Antibody Fv design against a Phyllobacteriaceae polynucleotide kinase

The target was polynucleotide kinase from Phyllobacteriaceae, possibly a single domain: MSGWIGVDFDRTLAVYNGWKGYNHLGEPIMPMVDRIKRWLANGVEVRIFTARWCDVENRQTLQTLMHAWLAKLDIPPLKITNEKDFDTIEIWDDIAVGVEPNTGQCRMGPTGRPLW

The starting Fv (chains H: and L:, each numbered sequentially; target residues are unprefixed): VH: EVQLQESGPSLVKPSQTLSLTCSVTGDTSDIHYYSWIRKFPGNKLEYMGYIINSGVTYYHPSLKSRISITRDTSKNQHYLQLSSVTTEDTATYYCANDGFDYWGEGTLVTVSA VL: DIVLTQSPATLSVTPGDSVSLSCRASQSVDDNLHWYQQKSHESPRLLIKYADYLHSGIPSRFSGSGSGTDFTLSINSVETEDFGMYFCQQNEDEPWTFGGGTKLEIK

The predicted pose of the binder on its target:
């Protein structure tokens, strides 16, 4: 399978309780960690898909800290991005609204917020 | 407004351990890790490794058996130890912060009998 | 390891000339390519992050371009303080590596 799966970091891969600086990466959410490991073992590319990457001045710091966080879990360095491309096959994200293809109908949305 | 300064001996004998200190002054609240980089004669730069504020380290694979990077946060100091040196370890050694926007002045270490 | 090849090794110019320095990677580094200047007896100075992002405090005569394997540092109207060594560096894949450098010198 060619293409990559994007996984959001905060509240999806790591526990998040508010911004506490770049040094504070939350505890791993093990069901998601295990899922990533299965994808990697099957040759699927995985990228961290995160709004943290919007801060261009601090990308090298973020990359180093996230790669060290992944290394503690025996996960190799993953690419980090905030953009889709033509090879994006899935996005795993706690704030995403799932849309039924070609209908404009949602499958699910953020918890506790009315669907529009 | 952050300054880094390397210090240590300028001459080390082969087979000994090279030990350097990086002293940091100024506001370090936005610094998240420190790196060691060396420049060989002939202008070849080598990234040696880093230490994160939590104590987690990374080392270049070719140095992994000989390198140790440590820190003392109470002194704002970071330390490089490189064991079993040879003349091929003669270089100017730099420390730098994350983002690599602050570098120390560098210190030349010559390994010679 | 990703090898960064810089060309030319030496570039001799007159102040006021515009120049381009090349850095080529042995495999794609996407935009994870950075440029540094080092003058004699000084520490390296960061010029460009992520191929084309000008670092704070760097004069606008410096610019960067490229992605993947081919990168260029451009200096529009070289000034006397610009002479020295220029290095590219990648952080796409460990170990992080530097290019061999280009010496910019007065003609």
């Amino acid at each position: 399978m060619s293409g990559w799966i994007g996984v959001d970091f905060d509240r999806t891969l790591a526990v998040y309780n508010g911004w506490k600086g770049y040094n504070h990466l939350g505890e791993p959410i093990m069901p998601m960690v295990d899922r990533i490991k299965r994808w990697l073992a099957n040759g699927v590319e995985v990228r961290i898909f995160t709004a943290r990457w919007c801060d261009v001045e601090n990308r090298q710091t973020l990359q180093t800290l996230m790669h060290a966080w992944l290394a503690k879990l025996d996960i190799p360095p993953l690419k980090i991005t905030n953009e889709k491309d033509f090879d994006t096959i899935e996005i795993w994200d706690d704030i995403a609204v799932g849309v039924e293809p070609n209908t404009g109908q949602c499958r699910m949305g953020p918890t506790g917020r009315p669907l529009w | 407004e952050v300054q880094l300064q390397e210090s240590g001996p300028s001459l080390v004998k082969p087979s000994q351990t090279l030990s350097l200190t990086c002293s940091v002054t100024g506001d370090t609240s936005d610094i998240h890790y420190y790196s060691w980089i060396r420049k060989f004669p002939g202008n070849k730069l080598e990234y040696m490794g880093y230490i994160i504020n939590s104590g987690v380290t990374y080392y270049h694979p070719s140095l992994k058996s000989r390198i140790s990077i440590t820190r003392d946060t109470s002194k704002n100091q970071h330390y490089l130890q490189l064991s079993s040196v040879t003349t091929e370890d003669t270089a100017t050694y730099y420390c730098a912060n994350d983002g690599f926007d602050y570098w120390g002045e560098g210190t030349l270490v010559t390994v010679s009998a | 390891d990703i090898v960064l090849t810089q060309s030319p090794a030496t570039l001799s110019v007159t102040p006021g000339d515009s120049v381009s320095l090349s850095c080529r990677a042995s495999q794609s580094v996407d935009d994870n390519l950075h440029w540094y200047q080092q003058k004699s007896h000084e520490s390296p100075r960061l010029l460009i992050k992520y191929a084309d992002y000008l670092h704070s405090g760097i004069p606008s005569r410096f610019s960067g371009s490229g992605s993947g394997t081919d990168f260029t540092l451009s200096i529009n109207s070289v000034e006397t303080e610009d002479f020295g060594m220029y290095f590219c560096q990648q952080n796409e894949d460990e170990p992080w590596t530097f290019g061999g450098g280009t010496k910019l010198e007065i003609k």

All structures and binding changes were computed predictions, not measurements.

Trial 1 combined H:F100I, L:Y50R and L:Y53L. H:F100 grazed Q60, while in CDR-L2, L:Y50 lay against R59 and hydrogen-bonded to the Q60 backbone, and L:Y53 covered V56 and E57, bonding to the latter. The variant was predicted to bind far less strongly than the baseline, the best design so far, and was dropped. It could not be placed reliably, perhaps because two rings covering the target helix were gone.

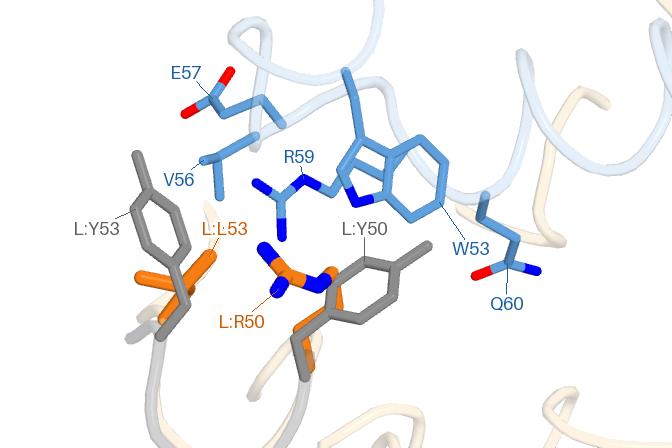
L:Y50R and L:Y53L near V56, E57, R59 and Q60, with old side chains gray, new ones orange and target residues blue. These views use one predicted model apiece and draw its polar contacts as dashes; the text follows the consensus of the predictions, so the two can differ.

Trial 2 made H:D98E, H:F100L and L:H55E. H:D98 in CDR-H3 hydrogen-bonded to T61, H:F100 brushed Q60, and L:H55 brushed E57. Next to the baseline, predicted binding was far worse, with no dependable pose. An added acid beside E57 may have been repelled, or the longer H:E98 may have fitted poorly.

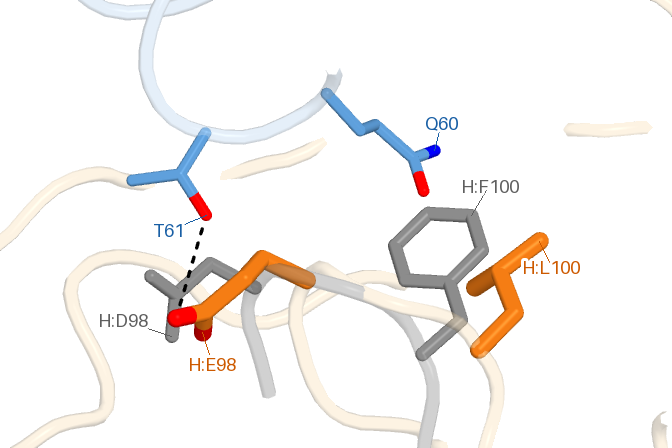
H:D98E and H:F100L near Q60 and T61.

Trial 3 made H:Y50Q, H:G99F and L:N91L. H:Y50 rested on T64, H:G99 skimmed T61, and the L:N91 backbone bonded to Q63. The variant was modelled as a badly compromised binder. Its position was uncertain, but a ring replacing glycine so near the helix could have caused crowding.

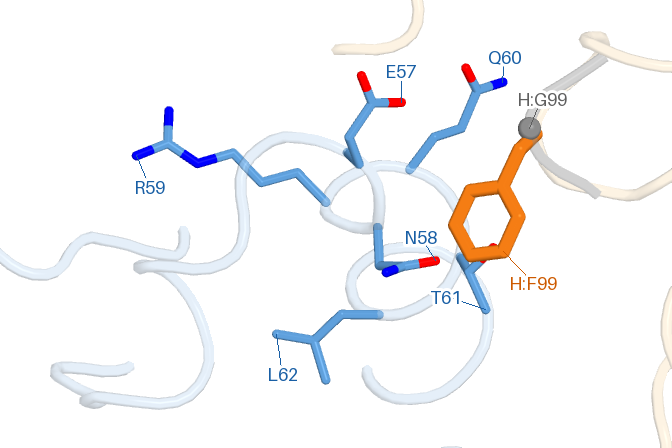
H:G99F near Q60 and T61, with the variant overlaid on the earlier design's pose.

Trial 4 made H:Y33F, H:I52L and H:F100L. H:Y33 packed and hydrogen-bonded against T64, H:I52 met L65, and H:F100 grazed Q60. Together these likely made a tighter binder, which became the baseline. H:F33 and H:L52 kept their packing, H:L100 made no lasting contact, and L:Y50 reached V56. With the T64 hydrogen bond and a salt bridge from L:E92 to K79 both lost, the contacts did not readily explain the gain.

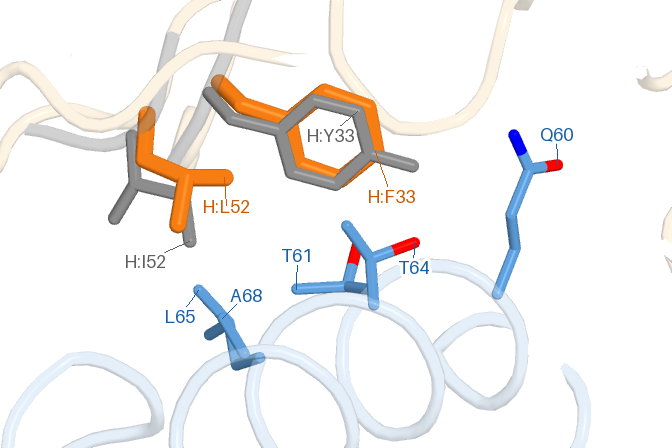
H:Y33F and H:I52L near T64 and L65.

Trial 5 made H:F33Y, L:K49R and L:S56T. H:F33 sat on T64, the framework residue L:K49 formed a salt bridge with E57, and the L:S56 backbone bonded to E57. The variant was predicted to bind more strongly, and all three mutations were kept. H:Y33 regained its T64 bond and touched T61, L:R49 held the bridge while bonding to Q60, and L:T56 added a bond to E57. This richer polar network probably helped, with arginine's broad guanidinium group serving two partners.

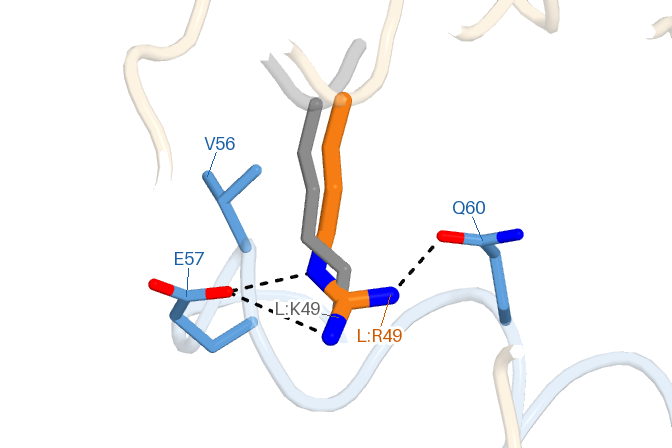
L:K49R near V56, E57 and Q60.

Trial 6 made H:L52P, H:G99A and L:Y53F. H:L52 contacted L65, H:G99 skimmed Q60 and T61, and L:Y53 covered V56 and E57. Predicted binding was far worse than the baseline's, and no trustworthy pose emerged. Proline may have distorted CDR-H2, or even alanine may have crowded CDR-H3.

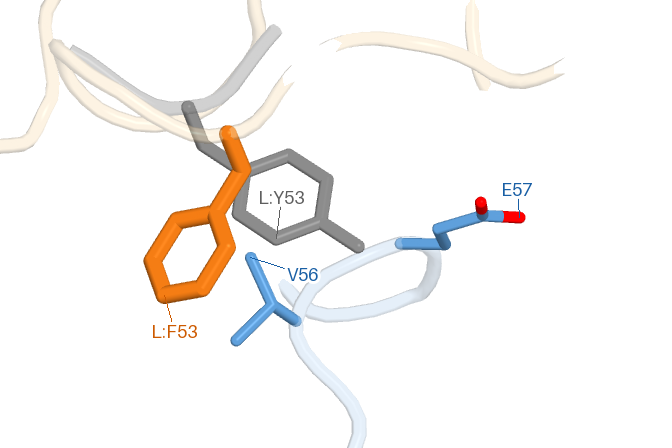
L:Y53F near V56 and E57.

Trial 7 made H:Y50F, L:Y53F and L:E92Q. The tyrosines rested on T64 and on V56 and E57, respectively, while L:E92 only just reached K79. The variant was modelled as a compromised binder and set aside. H:F50 stayed on T64, but L:F53 held only V56 and L:Q92 had no stable partner. Lost bonds from the L:T56 backbone to E57 and from L:N91 to Q60 may have mattered.

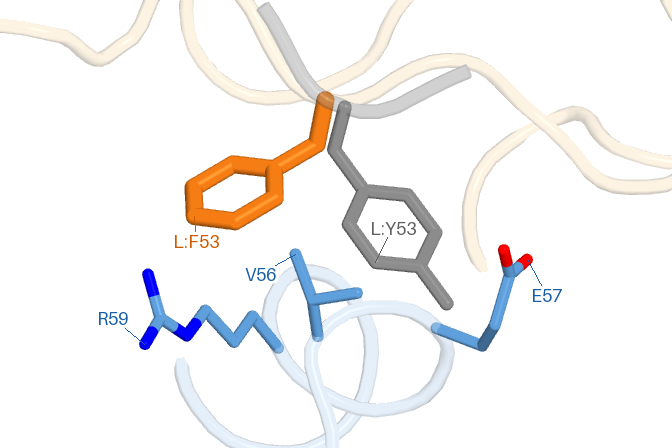
L:Y53F near V56, E57 and R59.

Trial 8 made H:L52Q, L:D30Q and L:R49W. H:L52 lay on L65, L:D30 in CDR-L1 paired with K79, and L:R49 held E57 and Q60. These likely made a far looser binder, which could not be positioned reliably. Removing the charges behind both salt bridges was a plausible cause.

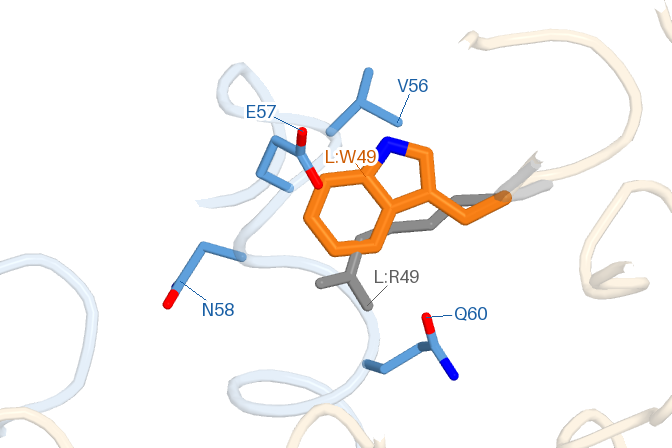
L:R49W near V56, E57 and Q60, with the variant overlaid on the earlier design's pose.

Trial 9 made L:L54Y and L:E92Y at residues that grazed E57 and K79, respectively. The variant was predicted to bind less strongly and was dropped. Neither ring found a firm contact. Amid other shifts, L:Y50 left V56, H:Y33 left T61 and L:N91 lost its Q60 bond, suggesting an indirect cost.

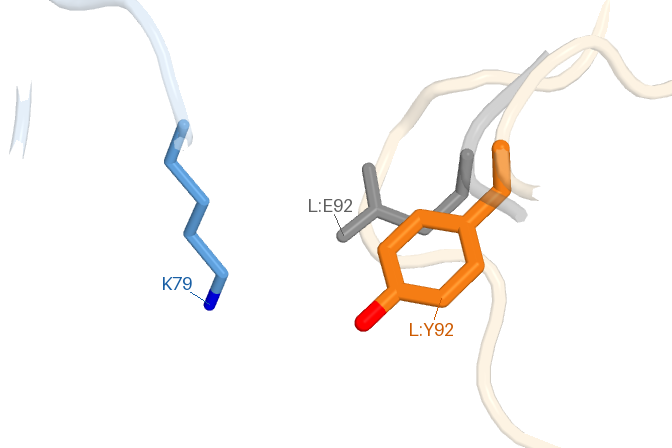
L:E92Y near K79.

Trial 10 made L:R49Y and L:Y53L, replacing the arginine bonded to E57 and Q60 and the ring over V56 and E57. Next to the baseline, predicted binding was far worse, with no credible pose. E57 probably suffered from losing both its counter-charge and its aromatic cover.

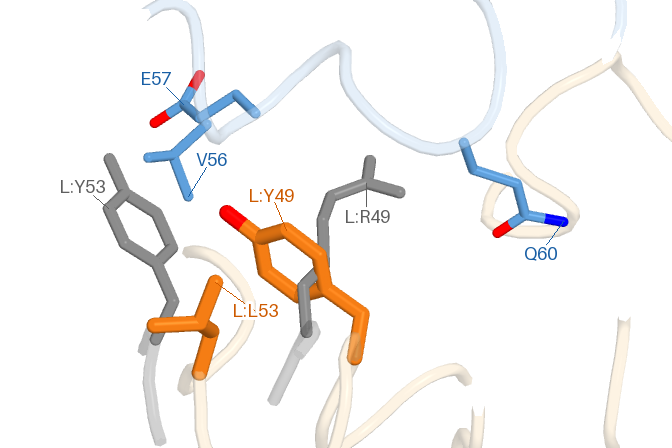
L:R49Y and L:Y53L near V56, E57 and Q60.

Trial 11 made H:G99T and L:Y50P. H:G99 skimmed Q60 and T61, while L:Y50 spanned W53, V56, R59 and Q60 and bonded to the Q60 backbone. The variant was modelled as a severely compromised binder. H:T99 made only glancing contacts, L:P50 touched just V56, and L:R49 lost its salt bridge and Q60 bond. Proline apparently could not replace tyrosine's broad face and hydroxyl.

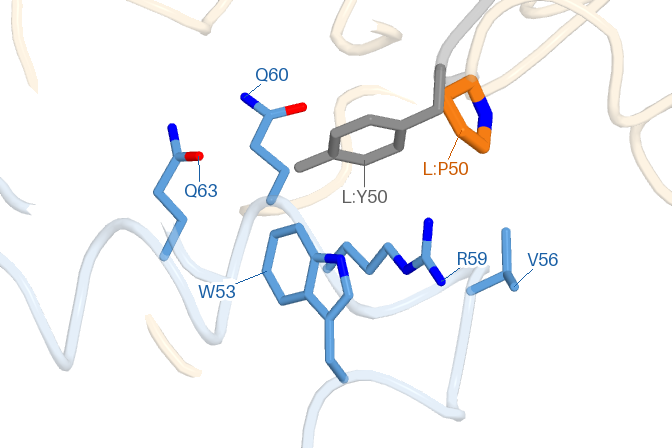
L:Y50P near W53, V56, R59 and Q60.

Trial 12 made L:Y53F and L:D93S. L:Y53 covered V56 and E57, and L:D93 in CDR-L3 had no consistent target contact. The pair likely made a tighter binder and entered the baseline. L:F53 kept the same packing and L:S93 remained unengaged, leaving the gain unexplained. The hydroxyl seemed dispensable, so the losses in trials 6 and 7 may have come from the accompanying mutations.

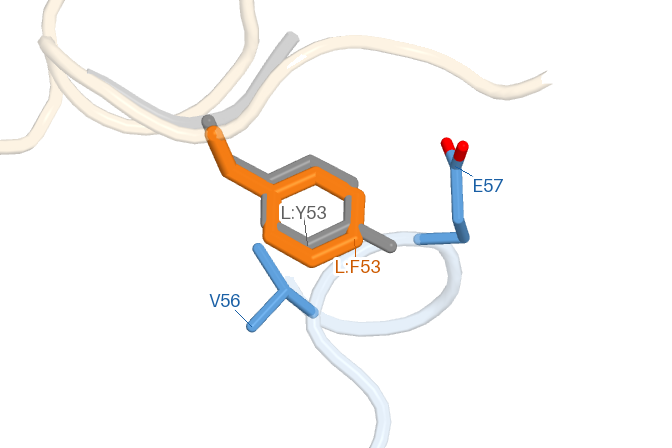
L:Y53F near V56 and E57.

Trial 13 made the reversions L:R49K, L:F53Y and L:T56S. All three old residues contacted E57, the first two also touched V56, and L:R49 bonded to Q60. The variant was predicted to bind far less strongly than the baseline. L:K49 kept the salt bridge but lost V56 and Q60, L:Y53 packed as before, and L:S56 kept only its backbone bond. Charge pairing alone appeared insufficient here.

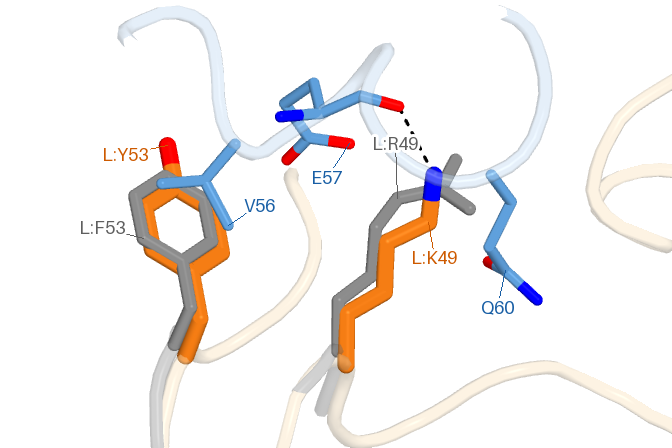
L:R49K and L:F53Y near V56, E57 and Q60.

Trial 14 made H:Y33F, H:G99S and L:D30S. H:Y33 lay on T61 and T64 and bonded to T64, H:G99 skimmed Q60 and T61, and L:D30 paired with K79. Predicted binding was far worse than the baseline's. H:F33 kept only its packing, H:S99 bonded to T61, and L:S30 let go of K79. Since H:Y33F had been tolerated in trial 4, the lost salt bridge or glycine seemed likelier causes.

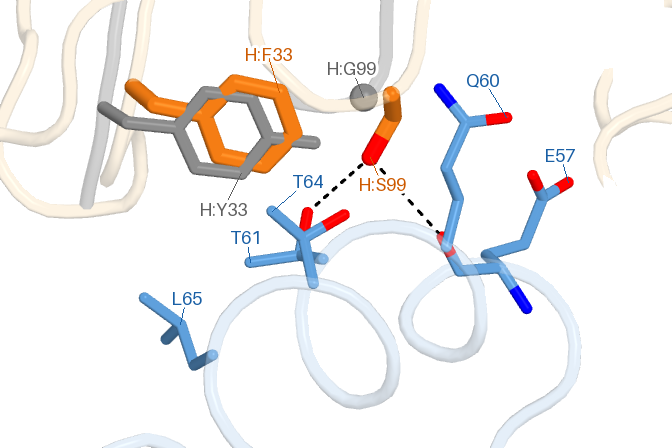
H:Y33F and H:G99S near Q60, T61 and T64.

Trial 15 made H:Y50F, L:D30T and L:T56A. H:Y50 rested on T64, L:D30 paired with K79, and L:T56 hydrogen-bonded to E57. The variant was modelled as a badly compromised binder. H:F50 still met T64, but L:T30 and L:A56 hardly reached their partners, so the missing polar bonds probably contributed.

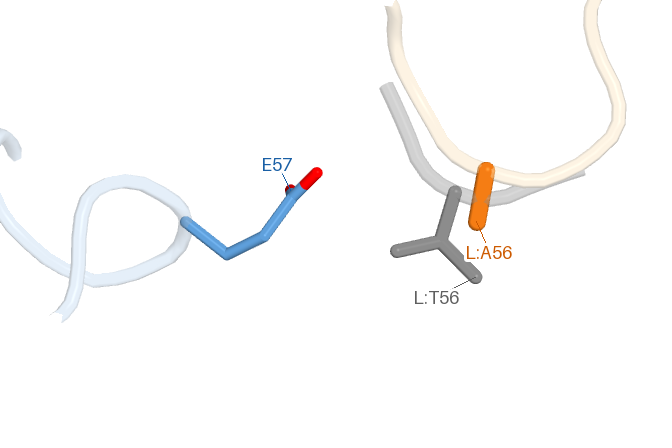
L:T56A near E57.

Trial 16 made H:Y50K and L:Y50N, replacing the ring on T64 and the ring across W53, V56, R59 and Q60. These likely made a far looser binder, with no settled pose. Neither polar replacement offered a flat packing surface, which may explain the loss.

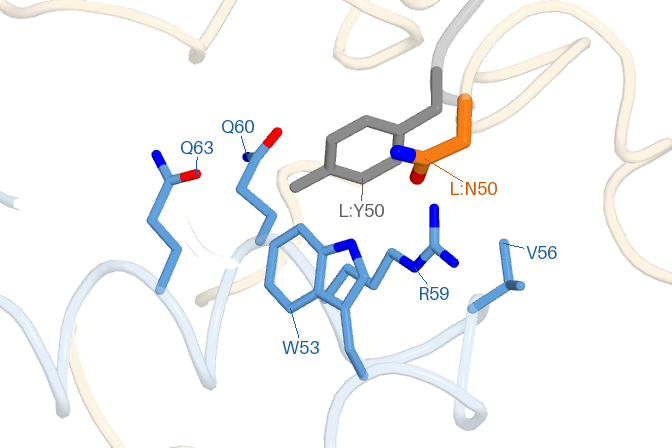
L:Y50N near W53, V56, R59 and Q60.

Trial 17 made H:H32F, L:R49K and L:N91H. H:H32 in CDR-H1 bonded to N23 and touched T61 and L65, L:R49 engaged V56, E57 and Q60, and L:N91 bonded to Q60 and, through its backbone, Q63. The variant was predicted to bind far less strongly. H:F32 kept its packing without the N23 bond, L:K49 held only E57, and L:H91 merely leaned on Q60, though its Q63 bond survived. Packing apparently did not compensate for the lost hydrogen bonds.

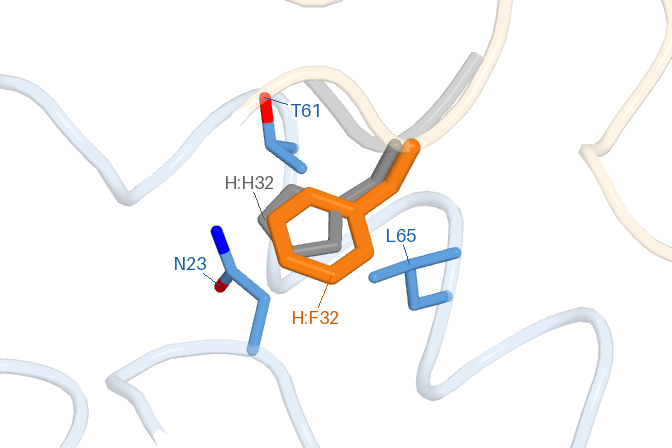
H:H32F near N23, T61 and L65.

Trial 18 made L:H34Q and L:W96Q, at residues resting on Q60 and T64, respectively. Predicted binding was about equal to the baseline's, which stayed unchanged. L:Q96 lost contact, while L:Q34 and L:N32 bonded to Q60, L:R49 released it, and the L:Y50 bond moved off its backbone to its side chain. Q60, whose amide both donates and accepts hydrogen bonds, seemed able to exchange partners.

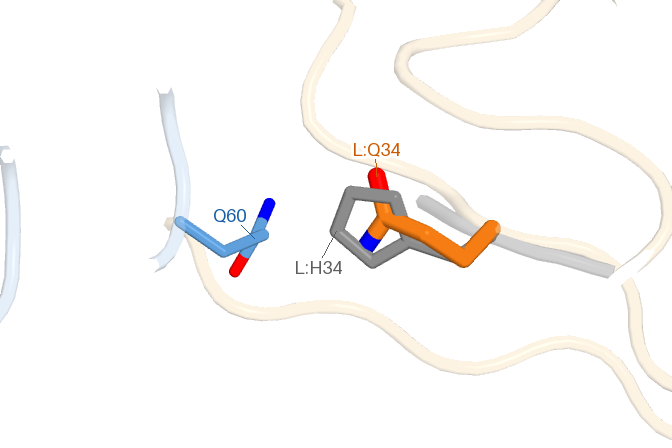
L:H34Q near Q60.

The best design came from trial 12 and carried H:I52L, H:F100L, L:K49R, L:Y53F, L:S56T and L:D93S. It had a confidently modelled interface and was predicted to bind far better than the start: VH: EVQLQESGPSLVKPSQTLSLTCSVTGDTSDIHYYSWIRKFPGNKLEYMGYILNSGVTYYHPSLKSRISITRDTSKNQHYLQLSSVTTEDTATYYCANDGLDYWGEGTLVTVSA VL: DIVLTQSPATLSVTPGDSVSLSCRASQSVDDNLHWYQQKSHESPRLLIRYADFLHTGIPSRFSGSGSGTDFTLSINSVETEDFGMYFCQQNESEPWTFGGGTKLEIK

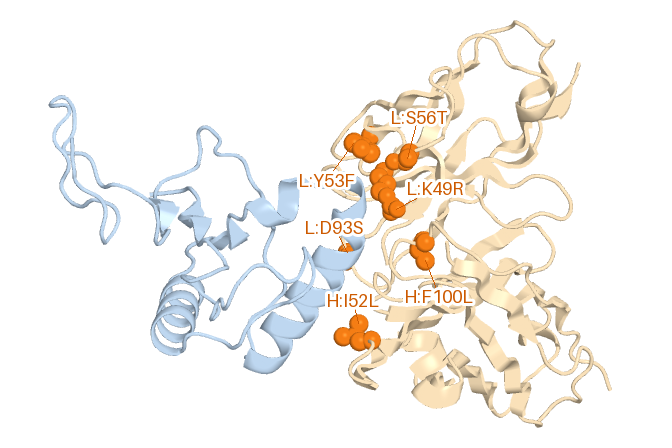
The final complex, with the target pale blue, the binder pale orange and side chains differing from the start as orange spheres.

The predictions favored covering the target's helical surface from W53 to L65 with rings while satisfying its polar groups, although no mutation was tested alone. Around V56, E57 and Q60, they favored arginine at L:49, tyrosine at L:50, an aromatic residue at L:53 (phenylalanine in the best design), threonine at L:56 and asparagine at L:91. Around T61, T64 and L65, they favored rings at H:33 and H:50, both best as tyrosine, and an aliphatic side chain at H:52. At the flanking loops, they favored histidine at H:32 for N23 and aspartate at L:30 for K79.

Changes to avoid, since every variant carrying one was predicted to bind far worse, were adding a side chain at H:G99, removing the charge at L:30 or L:49, losing the ring at H:50, L:50 or L:53, and placing proline or glutamine at H:52. L:34 and L:96 appeared more forgiving, at least when changed together.